Review of a nanobody designed against an Actinomycetota cupin domain protein

The surface covered by the nanobody joined a loop near the target's N terminus to a largely hydrophobic helical region near its C terminus. The target was a cupin domain-containing protein from Actinomycetota. All structures and binding changes described here were computed, and none was measured.

Target sequence: MTFVEESPERLVMDVVWPRPGHRAAEHVHPSQEERWTVLEGRAAFAIGGVEHEAGPGETVVAPAGVRHLAWNPTDAPVRLRVELAPALRWRSFVERLFAGEDPVALLAEFADEVRRP

Starting binder sequence: QVQLVESGGGLVQAGGSLRLSCAASGLPAELYIVGWFRQAPGKEREFVAAIDYDGGTDYADSVKGRFTISRDNSKNTQYLQMNSLKPEDTAVYYCAAVSNLLGYSRDKYHYWGQGTQVTVSS

Predicted starting complex, target first:
Amino acid sequence: MTFVEESPERLVMDVVWPRPGHRAAEHVHPSQEERWTVLEGRAAFAIGGVEHEAGPGETVVAPAGVRHLAWNPTDAPVRLRVELAPALRWRSFVERLFAGEDPVALLAEFADEVRRP
Amino acid sequence: QVQLVESGGGLVQAGGSLRLSCAASGLPAELYIVGWFRQAPGKEREFVAAIDYDGGTDYADSVKGRFTISRDNSKNTQYLQMNSLKPEDTAVYYCAAVSNLLGYSRDKYHYWGQGTQVTVSS
């Protein structure tokens, strides 16, 4: 994961999902729009329960308050540009989660920014 | 607190089968990808298989078609069925878990069991 841009208005990250069977847990951002642009490969999304697949150059949007999840449905790597608008404290959440902090505790601490559906 | 406890290791003849189990506690099943790694003497730990909450699977090429990972979310337990075992499968097998909130990486597992020995005799 690489942070590309950070300002109060948005956070932009590039992520790589190198393997099939990769699913993110469903969640919702009460006050942030999440946007994915596929840079390489194909990705799958469920946005408000509606499934989408996207290939290179295509963008998928989860509006604020809309539950979503994403995964790599293929045998090949997928590379994504992910944007959160506004940024809020999302960089801190991401860095701490990937550092191995307990996701239950993080969800509780960040409940105004991310929740389980 | 998070605990992962492996069981089911042992000695088996080549061509045989063995089933490993990993019981997790302190981990809500829906928040984690669970999987197996192995480490043979003198080698680095390597990815074997992983399964997400919804049953999506990921396997190392060396075990595809021979190993099957499954999970029982109601028991917070995962299983590795190992068939057609070869001497090169001899290793300590580790149960592992990583959060799936933002996606999954083979290189980023944060919770580890103590390991269970699998020995395949020729």

Residues are numbered sequentially along each chain, without an antibody numbering scheme. In the starting model, the binder's CDR3 placed Leu101 and Leu102 against the target's helices and Asn100 against its loop, while CDR1 lay over target Pro103, Val104, Leu107 and Arg116. Each mutant was built on the running best and compared with it.

Mutant 1. The binder bearing phenylalanine in place of Asp58, in CDR2, was predicted to engage the target as tightly as the starting design did. The aspartate had only grazed target Arg19 and Pro20, whereas the ring settled against target Pro20 and His22. Binder framework Lys64 also lost its proximity to the like-charged Arg19. These apparent gains brought no net benefit, and the swap was dropped.

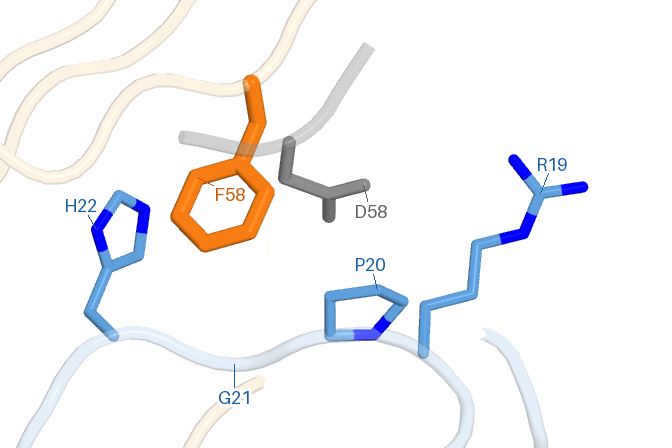
Phenylalanine in place of binder Asp58 near target Arg19, Pro20 and His22, with the old side chain gray, the new one orange and target residues blue. The close-ups each come from a single predicted structure, whose polar contacts are dashed; the text goes by what most predictions agree on, which may be fewer bonds.

Mutant 2. The variant with aspartate in place of CDR3 Gly103 performed on par with the running best in the prediction. Glycine had made little contact. Aspartate lay against target Trp17 and Ala70 and hydrogen-bonded to Trp36 and, through backbone, to Trp17, while binder Tyr104 moved from target His22 toward Met13, Val15 and Glu34. However, the new carboxylate sat near the like-charged Glu34, and binder Leu102 lost target Phe98. Gains and costs may have cancelled, and glycine stayed.

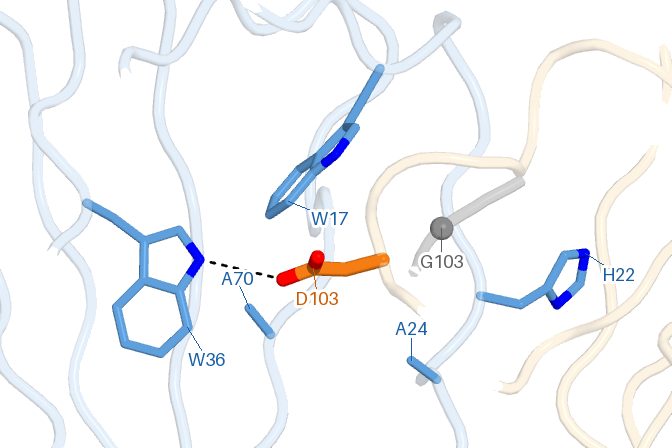
Aspartate in place of binder Gly103, with target Trp17, Trp36 and Ala70.

Mutant 3. Lysine in place of Tyr32, in CDR1, appeared inconsequential for predicted binding. The tyrosine had rested on target Pro103, and lysine found no lasting partner. Binder Leu27 took up contact with that proline, which may have compensated. Tyrosine was retained.

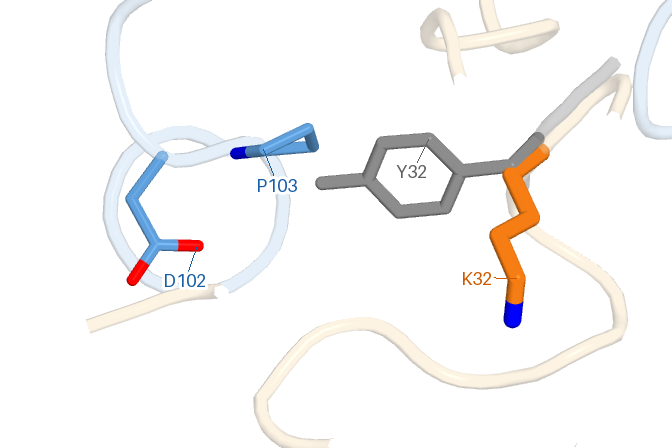
Lysine in place of binder Tyr32, beside target Asp102 and Pro103.

Mutant 4. With leucine in place of CDR3 His110, the binder was modelled to hold the target about as tightly as the running best did. Histidine had touched target Phe98 and Gly100 and hydrogen-bonded to the Phe98 backbone. Leucine, whose side chain cannot form such a bond, kept only the Gly100 contact. The bond therefore seemed dispensable, although the swap was not adopted.

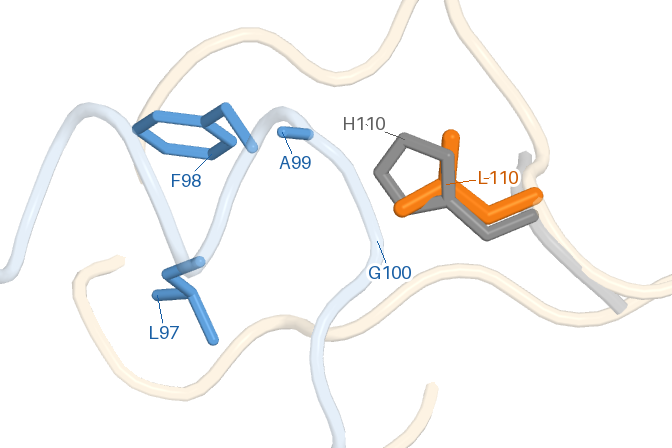
Leucine in place of binder His110, near target Phe98 and Gly100.

Mutant 5. Phenylalanine in place of CDR3 Tyr104 gave a variant computed to perform level with the running best. Both rings lay against target His22, suggesting that the hydroxyl contributed little in this pose. The running best was unchanged.

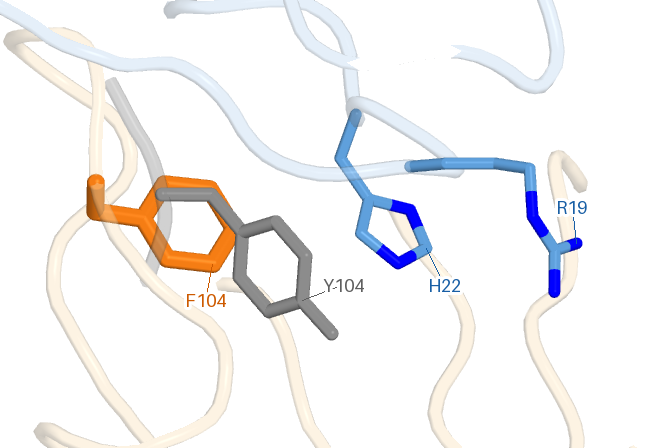
Phenylalanine in place of binder Tyr104, with target Arg19 and His22.

Mutant 6. Phenylalanine in place of CDR2 Tyr59, together with tryptophan in place of Tyr104, appeared neutral for predicted binding. Position 59 gave up a marginal contact with target Arg19, while the larger ring at 104 reached target Gly21 as well as His22. Position 104 seemed to tolerate different aromatic rings without favoring one, and neither swap was kept.

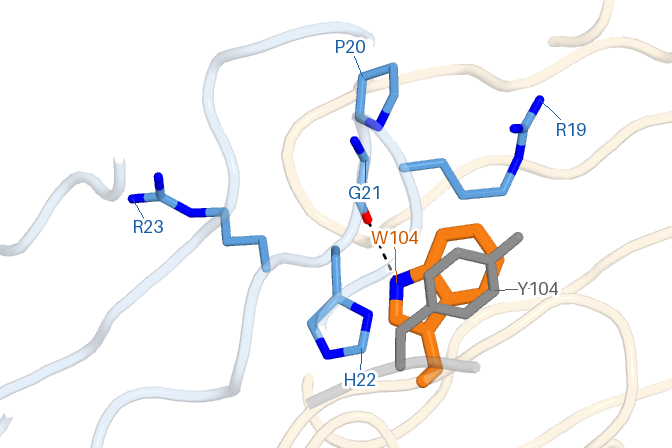
Tryptophan in place of binder Tyr104, along the target loop from Arg19 to Arg23.

Mutant 7. The binder bearing aspartate in place of Ser99 and tyrosine in place of Leu101, both in CDR3, was predicted to engage the target far less tightly than the running best did. Serine had sat at the edge of target Leu97 and Pro103, and leucine had nestled against target Leu97 and Leu107. The mutant could not be placed reliably, so its contacts were unknown. A charge beside this hydrophobic patch or an oversized ring within it could have been responsible, but the swaps were not tested separately. Both were discarded.

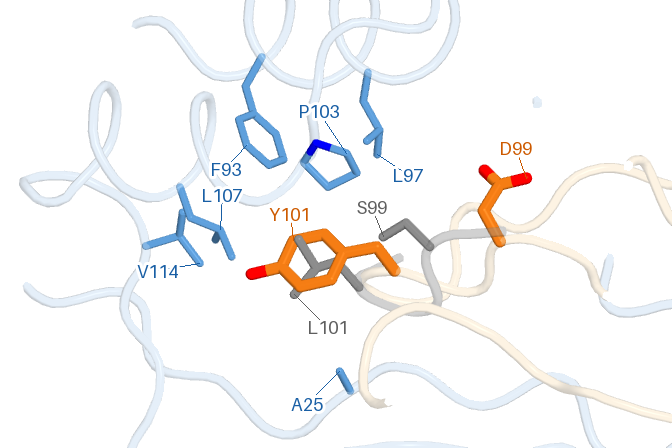
Aspartate in place of binder Ser99 and tyrosine in place of Leu101, with target Phe93, Leu97, Pro103 and Leu107.

Mutant 8. The variant with tyrosine in place of CDR3 Arg106 performed better than the running best in the prediction. Arginine had put a positive charge close to target Arg19, which the neutral tyrosine merely brushed. With little new packing, relief of repulsion was the likeliest explanation. This mutant became the running best.

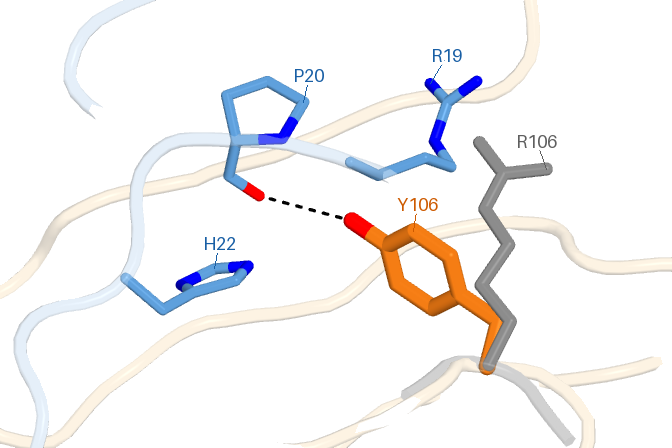
Tyrosine in place of binder Arg106, near target Arg19, Pro20 and His22.

Mutant 9. Aspartate in place of CDR3 Asn100 appeared severely detrimental to predicted binding. The main-chain hydrogen bond with target Ala25 survived, but the packing against Ala25 and a hydrogen bond to the target Arg23 backbone disappeared. Binder Asp52 and Gly56 also lost their hold on target His22, although binder Leu31 gained target Val104. Asparagine's amide can donate a hydrogen bond where a carboxylate cannot, so the swap plausibly unsettled the binder's grip along this loop. Asparagine stayed.

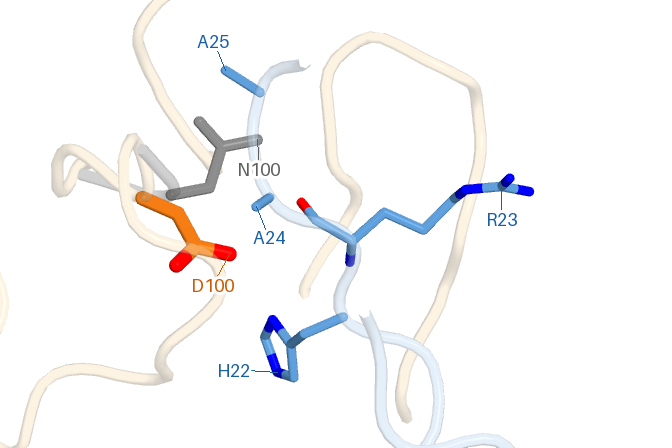
Aspartate in place of binder Asn100, beside target His22, Arg23, Ala24 and Ala25.

Mutant 10. With asparagine in place of Tyr106, the binder was expected to engage the target as tightly as the running best did. A faint contact with target Arg19 gave way to a faint one with target Phe98, and binder Leu31 lost target Arg116. That a small neutral residue served equally well suggested that the earlier gain had not required a ring. Tyrosine was carried forward.

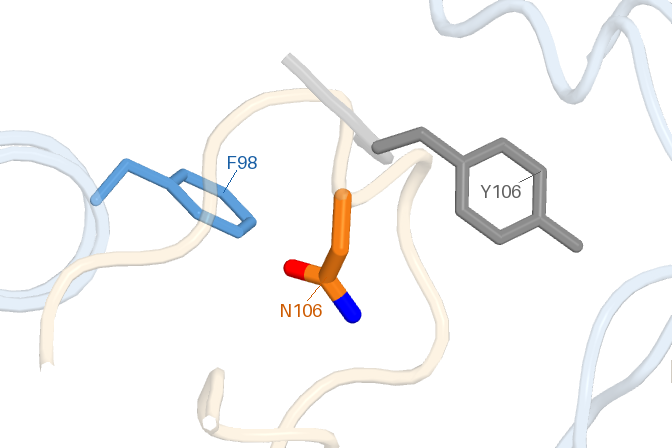
Asparagine in place of binder Tyr106 near target Phe98, with the old binder laid onto the new pose.

Mutant 11. The variant with proline in place of Gly103 was computed to perform on par with the running best. Glycine had scarcely reached target Trp17 and Ala24, while proline fitted against both and against Ala70. Binder Tyr104 traded target His22 for Val15 and Phe98, binder Asp58 gained target Pro20, and binder His110 lost target Ala99. The rearrangement yielded no net advantage, so glycine remained.

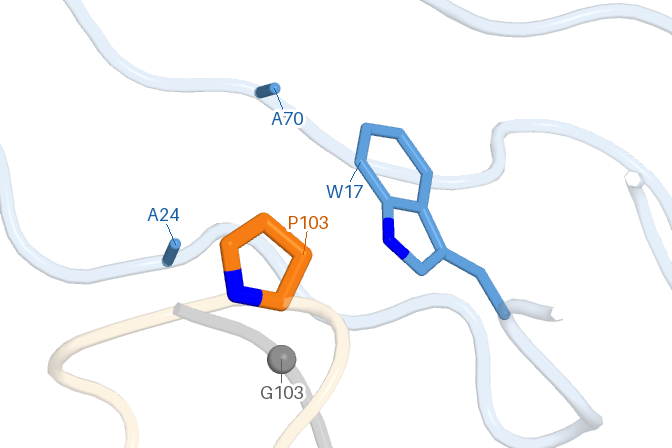
Proline in place of binder Gly103, with target Trp17, Ala24 and Ala70.

Mutant 12. Serine in place of Ala50 and asparagine in place of Asp52, both in CDR2, appeared jointly beneficial to predicted binding. Alanine had hardly met target His22, but serine hydrogen-bonded to it. Asparagine lost the aspartate's bond to His22 while still lying against it and bonding to the target Arg23 backbone. In CDR3, binder Gly103 gained a backbone hydrogen bond to target Trp17, and binder Tyr104 left His22 for target Val15 and Trp17. Neutral polar groups may have suited the loop better, though neither swap could be credited alone. Both entered the running best.

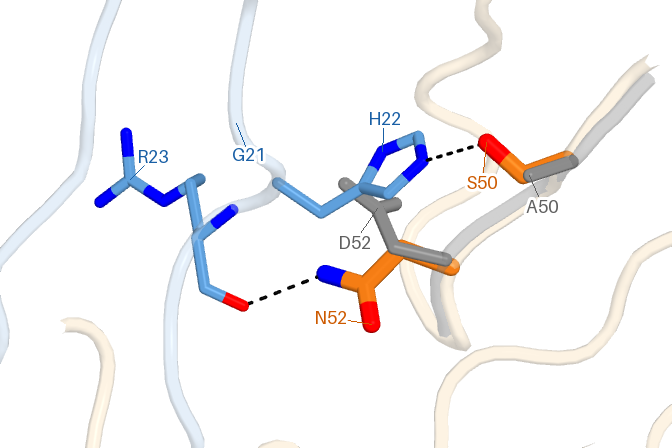
Serine in place of binder Ala50 and asparagine in place of Asp52, with target Gly21, His22 and Arg23.

Mutant 13. The binder bearing arginine in place of Tyr106 was predicted to engage the target as tightly as the running best did. Tyrosine had by then come to rest on target Trp17. The restored arginine had no consistent partner and no longer showed its close approach to target Arg19, while binder Leu101 and Leu102 gained target His27 and Val94, respectively. Its earlier cost thus seemed to depend on the pose. Tyrosine was kept.

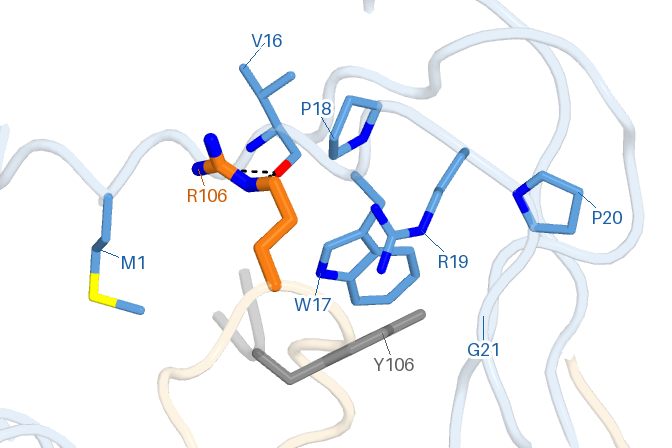
Arginine in place of binder Tyr106, near target Trp17 and Arg19.

Mutant 14. Isoleucine in place of Leu101 produced a variant modelled to perform about as well as the running best. It preserved the contacts with target Leu97 and Leu107 but lost target Phe93. An aliphatic side chain of similar size apparently sufficed for this patch, and leucine stayed.

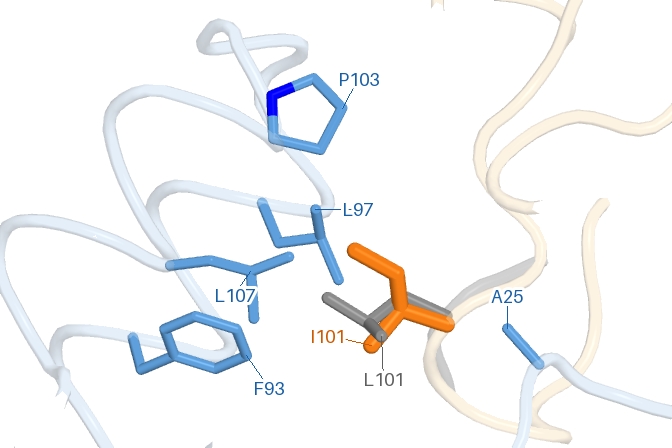
Isoleucine in place of binder Leu101, among target Phe93, Leu97 and Leu107.

Mutant 15. Leucine in place of CDR2 Ile51 appeared to make no difference to predicted binding. Either side chain only skimmed target His22, leaving the swap little to alter at the interface. It was not carried forward.

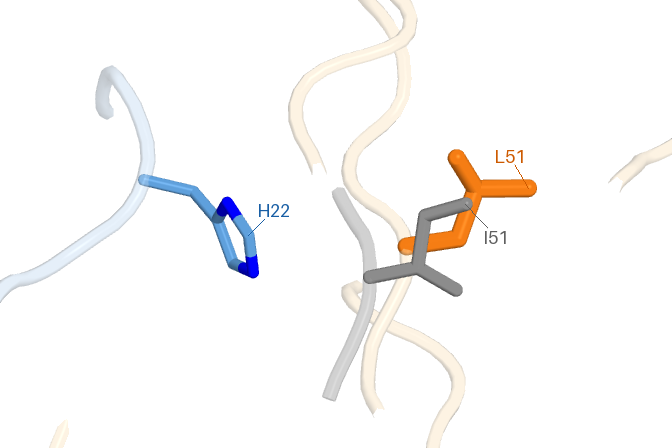
Leucine in place of binder Ile51, near target His22.

Mutant 16. The binder bearing proline in place of Gly103, now alongside Ser50 and Asn52, was predicted to engage the target more tightly than the running best did. Glycine's backbone hydrogen bond to target Trp17 gave way to packing against Trp17, Ala24 and Ala70. Proline had made the same contacts without benefit in mutant 11, so they alone did not explain the gain. Its rigid ring may have stabilized a CDR3 shape that the CDR2 swaps already favored. The swap was kept.

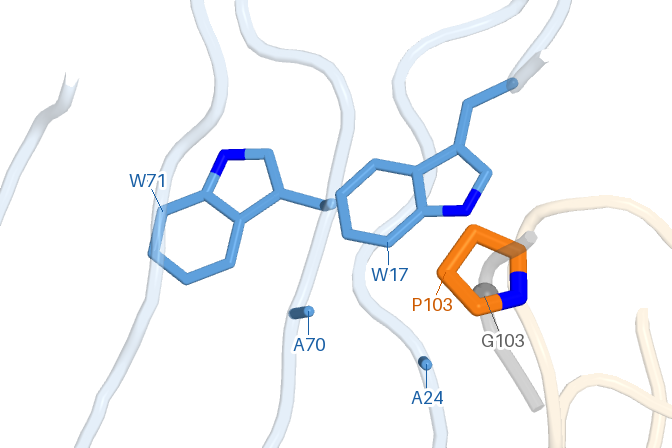
Proline in place of binder Gly103, with target Trp17, Ala24, Ala70 and Trp71.

Mutant 16 was the best design overall, differing from the start by Ser50, Asn52, Pro103 and Tyr106. Its predicted binding was far better than the starting design's, with moderate confidence in the modelled interface.

Final binder sequence: QVQLVESGGGLVQAGGSLRLSCAASGLPAELYIVGWFRQAPGKEREFVASINYDGGTDYADSVKGRFTISRDNSKNTQYLQMNSLKPEDTAVYYCAAVSNLLPYSYDKYHYWGQGTQVTVSS

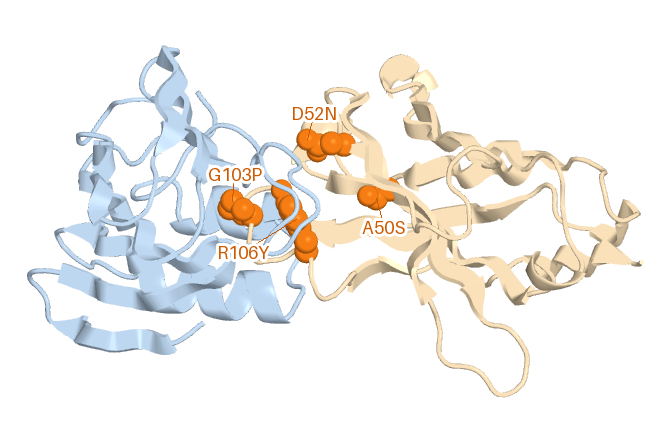
The final complex, with the target pale blue, the binder pale orange and the side chains that differ from the start as orange spheres.

On the target's loop, the predictions favored neutral hydrogen-bonding side chains. Binder Asn100, whose backbone paired with target Ala25, was the clearest residue to preserve, and Ser50 and Asn52 worked as a pair around target His22 and Arg23. With that pair present, the predictions preferred proline at binder 103, against target Trp17, Ala24 and Ala70. On the helical side, binder Leu101 and Leu102 covered target Val94, Leu97 and Leu107, with isoleucine tolerated at 101. An aromatic residue at binder 104 finally bridged target Val15, Trp17 and Phe98, while CDR1 covered the helical edge and Arg116.

The predictions argued against aspartate at binder 100 and against combining aspartate at 99 with tyrosine at 101. They also favored keeping positive charge away from target Arg19, making a neutral residue the safer choice at binder 106, although arginine was tolerated there once the CDR2 pair was in place.